The surface that the binder covers on CorC, a magnesium and cobalt efflux protein from Duncaniella, mixes hydrophobic and charged side chains across helices, loops and a stretch of strand. The binder is a three-helix miniprotein of 77 residues. All structures and binding outcomes here come from computation, not measurement.

The target, possibly a single domain of the protein: MIRAAYFVPQTKRIDDLLEEFRTQKIHMAIVVDEYGGTSGLVTMEDILEEIVGDISDEYDDELPFYTVESDGSYIFEGKTQLEDFIKITQLPAKDFEKMSEEVDTLAGLLLELKGDFPKRKESFIYKKHTFQAEDLSKKRITKVRYIPPKVKSEE

The starting binder: SARRRLRRALRDFMAVLARFAGRSVNVNDPREVLDFNLRGFDYNNPEFRRQFFDAWDELLDAYIEFREDKERRRRQQ

The predicted pose of the binder on its target:
Amino acid sequence: MIRAAYFVPQTKRIDDLLEEFRTQKIHMAIVVDEYGGTSGLVTMEDILEEIVGDISDEYDDELPFYTVESDGSYIFEGKTQLEDFIKITQLPAKDFEKMSEEVDTLAGLLLELKGDFPKRKESFIYKKHTFQAEDLSKKRITKVRYIPPKVKSEE
Amino acid sequence: SARRRLRRALRDFMAVLARFAGRSVNVNDPREVLDFNLRGFDYNNPEFRRQFFDAWDELLDAYIEFREDKERRRRQQ
């Protein structure tokens, strides 16, 4: 569903635009120049630049670290809590109910599935979910890859 | 916290961009969001539109809350 467009002149200050987003509950503005041209996505880019600047001023380690790969795979640290993994990936929590009683982390999940230390890049399937021991140190699984099913929602 | 909500919202937004752009992103480096060309996405793809604007809406809400919290703390100093 397309939300209502909000038009602003290109000279509008970003602070004023943010206040209008707050008071009008809008999330997109179309910037018009003196000739009627549009560049609404330029406004989003200005907001993103402000957000990046403000976040970079302070560091916060409390959130789980992960990366998203070009093929849609996730790479998590092995110590990532299973509960956080489920929230981040939006997977059905019921799929992990029993496993959650046995393990706390993604590394623990792989150890439980294999019963031994895995080989680097070894793959595991649990209830149609594919995991991989992405990186290892001497005695720890340091990174776990989650490979979502390809773009077939029915399988 | 407002900062935690903002960081999570940005990471979720970056994940949507990476998925539909077919490229990797380090979600712990916020500057990487600026490497995406927002004009290069297919806004006629309904799955993209839904995920993009859902993530954008939350990012905006989180940022507005963050700015309010930051201003409140600045005035207390």
């Amino acid at each position: 569903m397309i939300r209502a467009a909000y038009f602003v002149p290109q000279t509008k200050r970003i602070d004023d635009l943010l206040e209008e987003f707050r008071t009008q509950k809008i999330h997109m503005a179309i910037v018009v120049d003196e000739y009627g041209g549009t560049s609404g996505l330029v406004t989003m880019e200005d907001i993103l630049e402000e957000i990046v600047g403000d976040i970079s001023d302070e560091y916060d380690d409390e959130l789980p670290f992960y990366t998203v790969e070009s093929d849609g795979s996730y790479i998590f640290e092995g110590k990532t809590q299973l509960e956080d993994f489920i929230k981040i990936t939006q997977l059905p929590a019921k799929d992990f109910e029993k496993m959650s009683e046995e393990v706390d982390t993604l590394a623990g999940l792989l150890l439980e599935l294999k019963g031994d230390f895995p080989k680097r890049k070894e793959s595991f399937i649990y209830k149609k979910h594919t995991f991989q021991a992405e990186d290892l140190s001497k005695k720890r699984i340091t990174k776990v890859r989650y490979i979502p099913p390809k773009v077939k929602s029915e399988e | 916290s407002a900062r935690r909500r903002l960081r999570r919202a940005l990471r979720d937004f970056m994940a949507v961009l990476a998925r539909f752009a077919g490229r990797s992103v380090n979600v712990n480096d916020p500057r990487e969001v600026l490497d995406f060309n927002l004009r290069g996405f297919d806004y006629n793809n309904p799955e993209f539109r839904r995920q993009f604007f859902d993530a954008w809406d939350e990012l905006l809400d989180a940022y507005i809350e963050f700015r309010e919290d930051k201003e409140r703390r600045r005035r207390q100093q």

Every swap is made in the binder, on the current lead, which is the best design so far.

Swapping arginine 49 to glutamine leaves the score about level with the starting design. Neither side chain makes steady contact with the target from this spot in helix 3, and the swap is set aside.

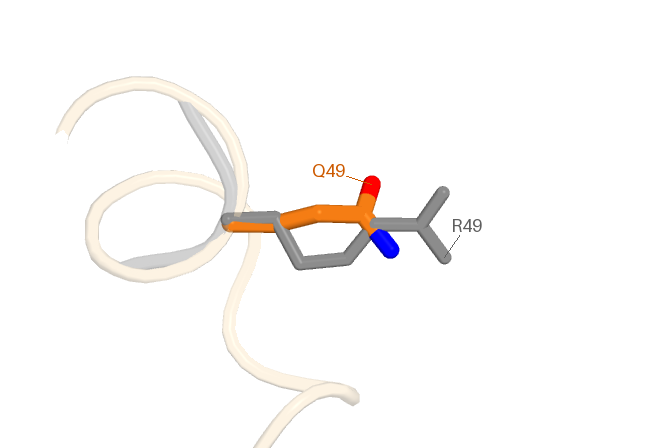
Arginine 49 to glutamine, old binder overlaid on the new pose, with the old side chain gray and the new orange; target residues, blue in close-ups, are too distant to appear. Dashes in these pictures mark polar contacts in a single prediction; some don't hold up in repeat predictions, and the text doesn't count them.

With arginine 11 to glutamine and valine 27 to threonine, the design scores above the start and becomes the current lead. In helix 1, Gln11 rests against the target's Tyr66, which the arginine only grazed. In the following loop, Thr27 gives up valine's contact with target Val68 but keeps Tyr66 and hydrogen-bonds to its backbone. A better grip on this strand may explain the gain, though neither swap can be credited alone.

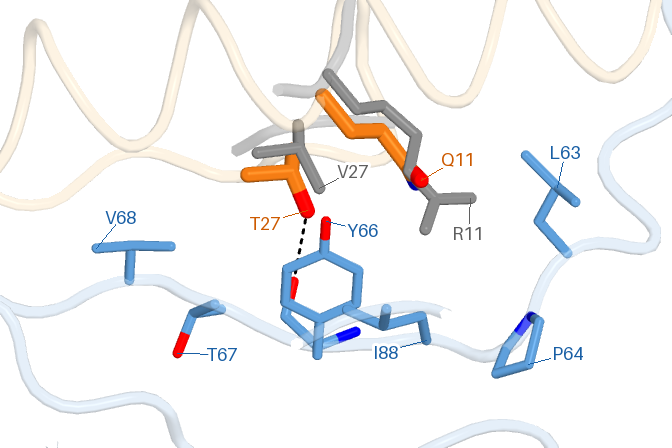
Arginine 11 to glutamine and valine 27 to threonine, with target Leu63, Tyr66, Val68 and Ile88.

Threonine 27 to methionine, paired with phenylalanine 66 to asparagine, is inferior by the score. Methionine has no hydroxyl, and both the hydrogen bond and the packing with target Tyr66 disappear. In helix 3, the binder's Asn66 loses the ring's contact with target Asp54 and only brushes Glu58. Either loss could matter.

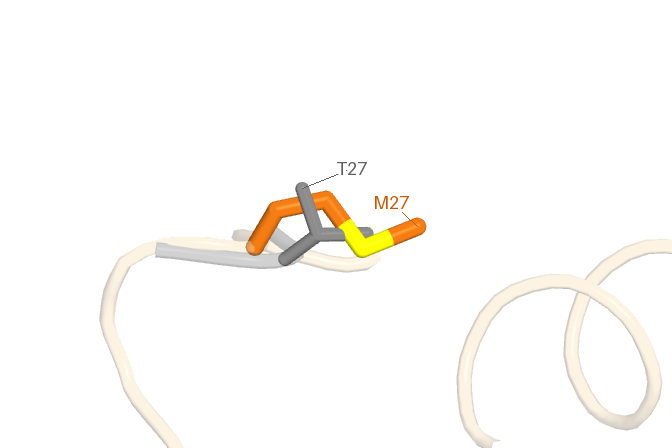
Threonine 27 to methionine, old binder overlaid on the new pose, with no target residue near enough to draw.

Changing arginine 67 to methionine scores below the current lead. The arginine, late in helix 3, forms a salt bridge with the target's Asp15. Methionine lies against Asp15 and Leu18, but neutral packing appears a poor substitute for the charge pair.

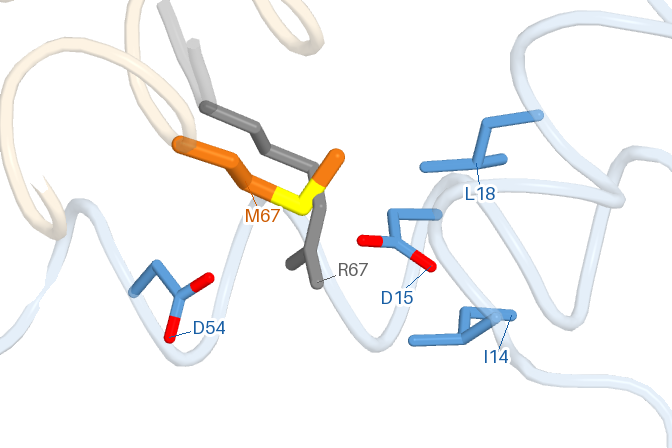
Arginine 67 to methionine, with target Ile14, Asp15, Leu18 and Asp54.

Leucine 38 to tryptophan with tryptophan 56 to isoleucine scores about the same as the current lead, which stays. In the loop, Trp38 extends the leucine's contact with target Glu45 to Met44 and Leu48. In helix 3, Ile56 keeps target Met44 but trades Ile47 and Leu48 for Leu18 and Arg22. One ring may be compensating for removal of the other.

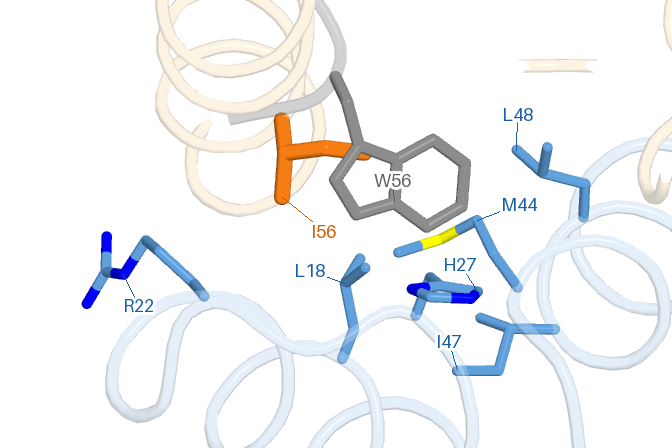
Tryptophan 56 to isoleucine, with target Leu18, Arg22, Met44, Ile47 and Leu48.

The score is essentially unchanged by arginine 7 to glutamine and alanine 18 to glutamate, both in helix 1. Gln7 leaves the target's Ile55 and Leu63 and skims Tyr59, while Glu18 loses alanine's contact with target Val68. The pose shifts, and the binder's loop loses its hydrogen bonds to the strand. The contacts do not explain the tie, and neither swap is kept.

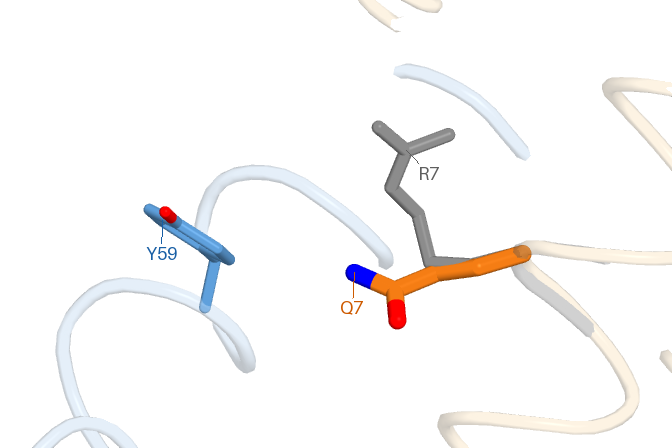
Arginine 7 to glutamine, old binder overlaid on the new pose, with target Tyr59.

A design with leucine 60 to alanine falls below the current lead in score. From the middle of helix 3, leucine reaches the target's Phe21 and Arg22, whereas alanine meets only Leu18. A methyl group is probably too small to fill this site.

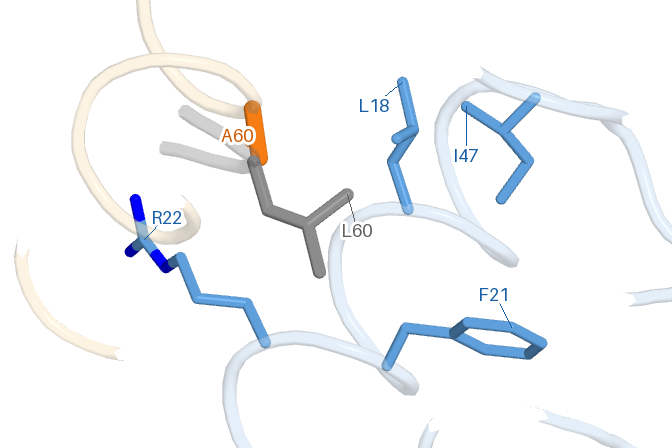
Leucine 60 to alanine, with target Leu18, Phe21, Arg22 and Ile47.

Serine 24 to proline and lysine 70 to arginine together score on a par with the current lead and are not retained. Arg70, in helix 3, turns a glancing contact with target Asp54 into a salt bridge. In the loop, Pro24 loses serine's faint contacts, and neighboring Val25 loses its backbone hydrogen bond to target Val68. Gain and loss may cancel.

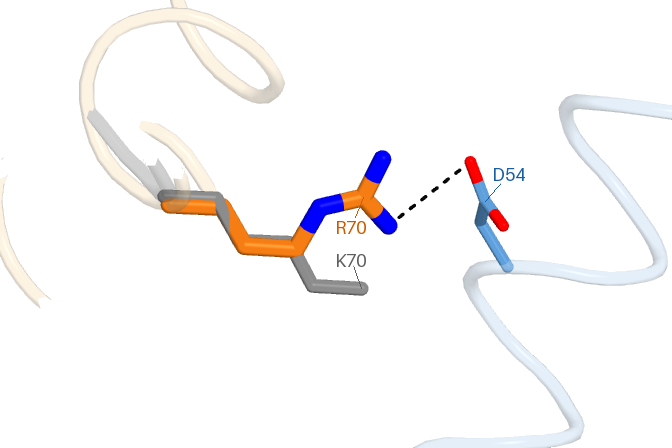
Lysine 70 to arginine, old binder overlaid on the new pose, with target Asp54.

By the score, arginine 67 to glutamine is inferior. Glutamine hydrogen-bonds to the target's Asp54, but the salt bridge to Asp15 is gone. As with methionine, the missing positive charge is the likely cost.

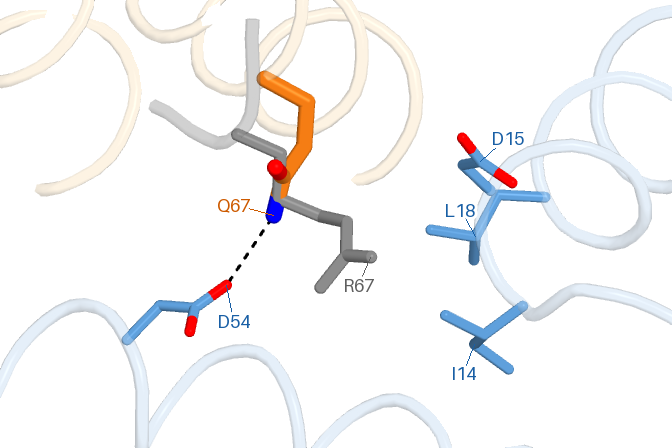
Arginine 67 to glutamine, with target Ile14, Asp15, Leu18 and Asp54.

Combining arginine 7 to isoleucine with arginine 67 to asparagine also scores below the current lead. Ile7 keeps the target's Ile55 and Leu63 and adds Tyr59, while the short Asn67 makes only fleeting contacts and no bridge to target Asp15. The drop fits the earlier swaps at 67, leaving the isoleucine's own effect unknown.

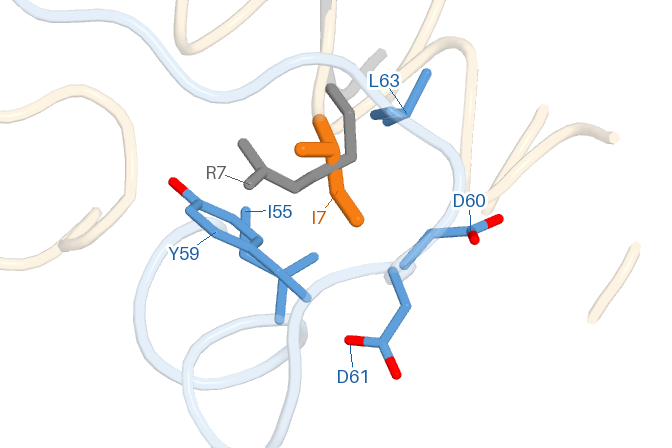
Arginine 7 to isoleucine, with target Ile55, Tyr59, Asp60 and Leu63.

Leucine 34 to methionine with leucine 59 to tyrosine scores far below the current lead. Leu34, in helix 2, sat against the target's Leu48, Glu49 and Val52, and Leu59, in helix 3, against Ile51. The new design cannot be placed on the target reliably, so its contacts are unknown. Disruption of snug hydrophobic packing by either swap is plausible.

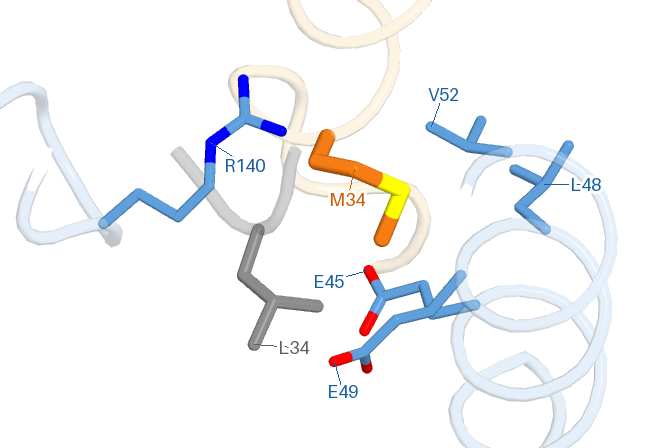
Leucine 34 to methionine, with target Glu45, Leu48, Glu49 and Val52.

Arginine 4 to threonine plus leucine 60 to glutamine proves inferior by the score. Position 4, in helix 1, goes from no steady contact to marginal ones. Gln60, like alanine before it, exchanges the target's Phe21 and Arg22 for Leu18. This suggests that the site needs hydrophobic bulk, although the glutamine is not tested alone.

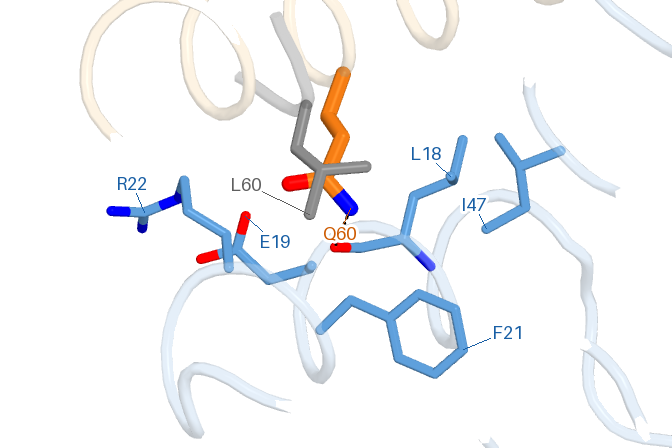
Leucine 60 to glutamine, with target Leu18, Glu19, Phe21 and Arg22.

Swapping isoleucine 64 to glutamine lowers the score. One helical turn beyond Leu60, isoleucine presses on the target's Leu18 and Arg22, which glutamine hardly reaches. A polar amide seems to cover this patch less well than a branched hydrocarbon.

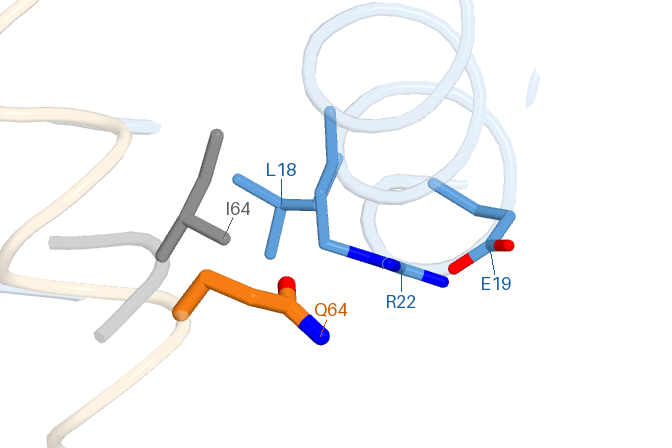
Isoleucine 64 to glutamine, with target Leu18, Glu19 and Arg22.

Aspartate 57 to glycine is superior by the score and becomes the current lead. The aspartate's salt bridge to target Lys25 vanishes, and glycine only skims Arg22. Elsewhere, the binder's Phe53 moves from target His27 to Lys25, Tyr43 meets His27 and Leu38 meets Met44, while binder Asp61 loses its bridge to Arg22. Glycine usually destabilizes a helix, but here the freed space may let its neighbors pack better.

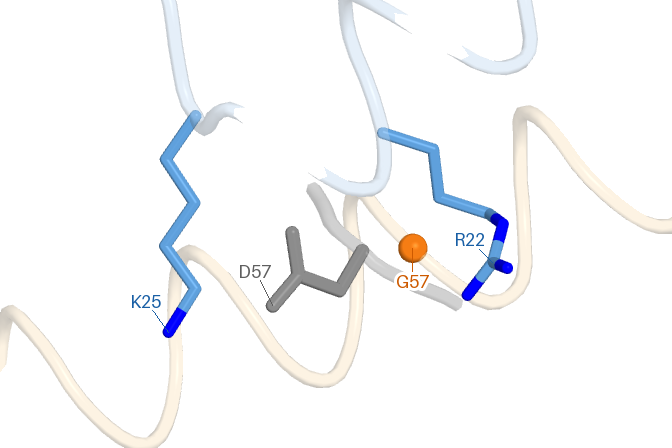
Aspartate 57 to glycine, with target Arg22 and Lys25.

Arginine 19 to isoleucine together with phenylalanine 53 to tryptophan scores above the glycine design, and both swaps are carried forward. In helix 1, Ile19 gains a hydrophobic contact with target Val68, where arginine only grazed Ser70 and Gly72. In helix 3, the larger Trp53 keeps target Lys25 and Met44 and adds His27. The binder's Arg3 and Lys70 also gain salt bridges, to target Asp60 and Asp54 respectively. The benefit cannot be divided among these changes.

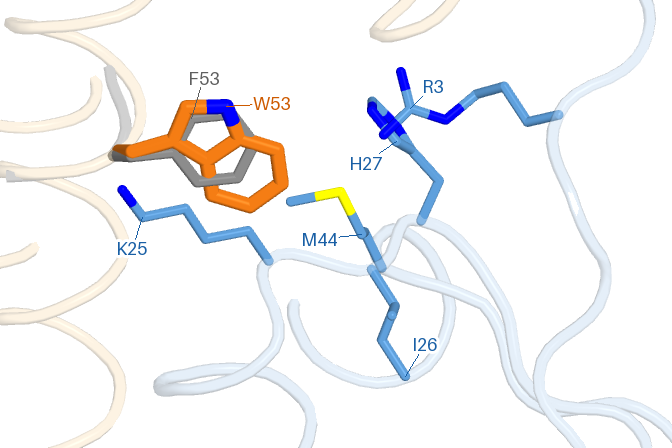
Phenylalanine 53 to tryptophan, with target Lys25, Ile26, His27 and Met44.

Asparagine 28 to histidine with phenylalanine 66 to tyrosine roughly ties the current lead and is set aside. In the loop, His28 leans on target Phe65 as asparagine did. The binder's Tyr66 stays against target Asp54 and adds a hydrogen bond to Glu58, perhaps offset by the loss of binder Lys70's salt bridge.

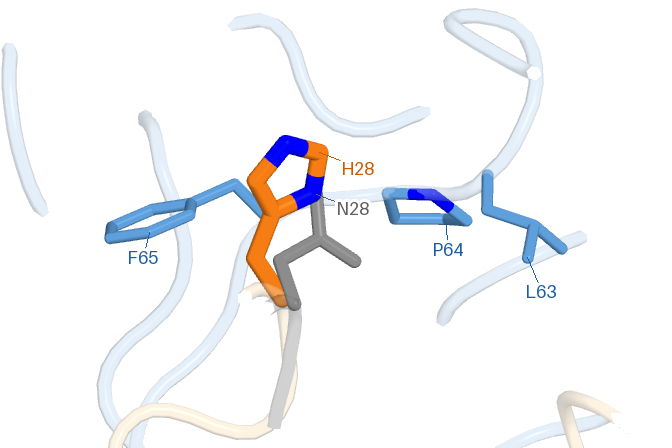
Asparagine 28 to histidine, with target Leu63, Pro64 and Phe65.

The score barely moves with aspartate 12 to glutamate and arginine 31 to tyrosine, so the current lead stands. Position 12, in helix 1, loses only a faint contact with target Tyr66. In helix 2, Tyr31 keeps target Val52 and adds Ser56, while binder Arg3 and Lys70 each lose a salt bridge. Both swapped positions appear tolerant.

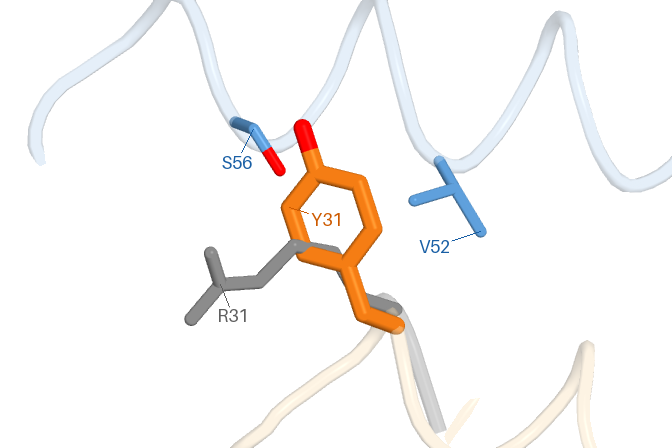
Arginine 31 to tyrosine, with target Val52 and Ser56.

Asparagine 45 to aspartate with tyrosine 63 to lysine likewise scores level and is not adopted. Loop position 45 has no steady target contact either way. In helix 3, Lys63 keeps target Ile51 and trades tyrosine's Leu18 contact and Asp54 hydrogen bond for salt bridges to Glu50 and Asp54. Its hydrocarbon stem and charged tip may suit this mixed site about as well as the ring does.

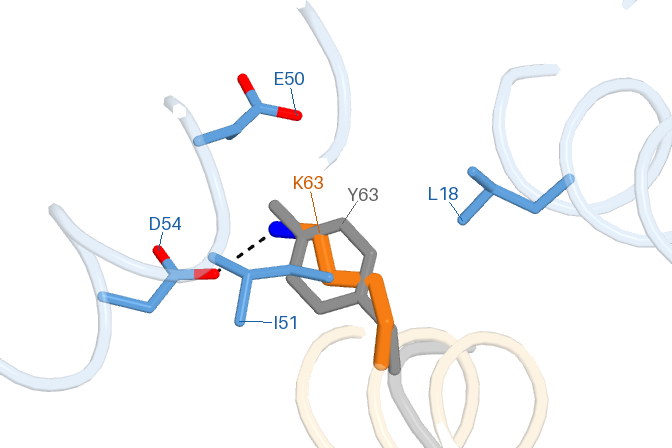
Tyrosine 63 to lysine, with target Leu18, Glu50, Ile51 and Asp54.

The best design overall carries five swaps: arginine 11 to glutamine, arginine 19 to isoleucine, valine 27 to threonine, phenylalanine 53 to tryptophan and aspartate 57 to glycine. It scores far above the start, and its interface is predicted with confidence.

The final binder: SARRRLRRALQDFMAVLAIFAGRSVNTNDPREVLDFNLRGFDYNNPEFRRQFWDAWGELLDAYIEFREDKERRRRQQ

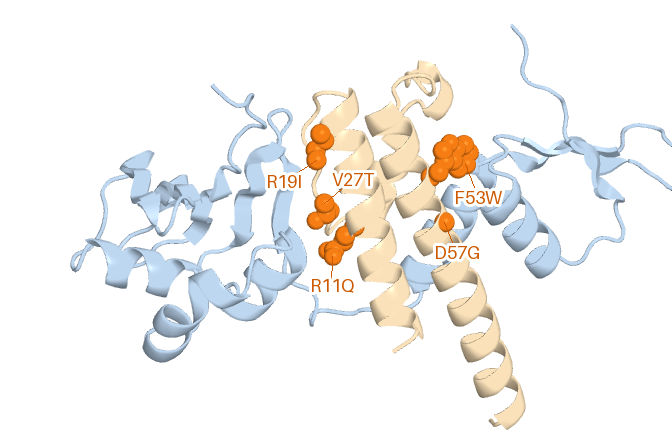
The final complex, target pale blue and binder pale orange, with side chains that differ from the start as orange spheres.

The predictions favor a binder that covers the target's Met44, Ile47, Leu48, Ile51, Val52 and Ile55 with hydrophobic side chains, including Leu34 and Leu59. The target's patch of Leu18, Phe21 and Arg22 calls for similar bulk, supplied by binder Leu60 and Ile64, and its Asp15 for a positive partner, Arg67. Glycine is favored over aspartate at binder position 57, near the broad ring of Trp53. Along the target's Tyr66 and Val68, the preferred combination is hydrogen bonding through Val25 and Thr27 with packing by Gln11 and Ile19, although these swaps and Trp53 were only assessed in pairs.

The predictions argue against small or polar residues at binder position 60, a polar one at 64, neutral ones at 67, and replacing Leu34 and Leu59 together. An added salt bridge or hydrogen bond does not by itself ensure stronger predicted binding, and is best sought where it leaves the packing intact.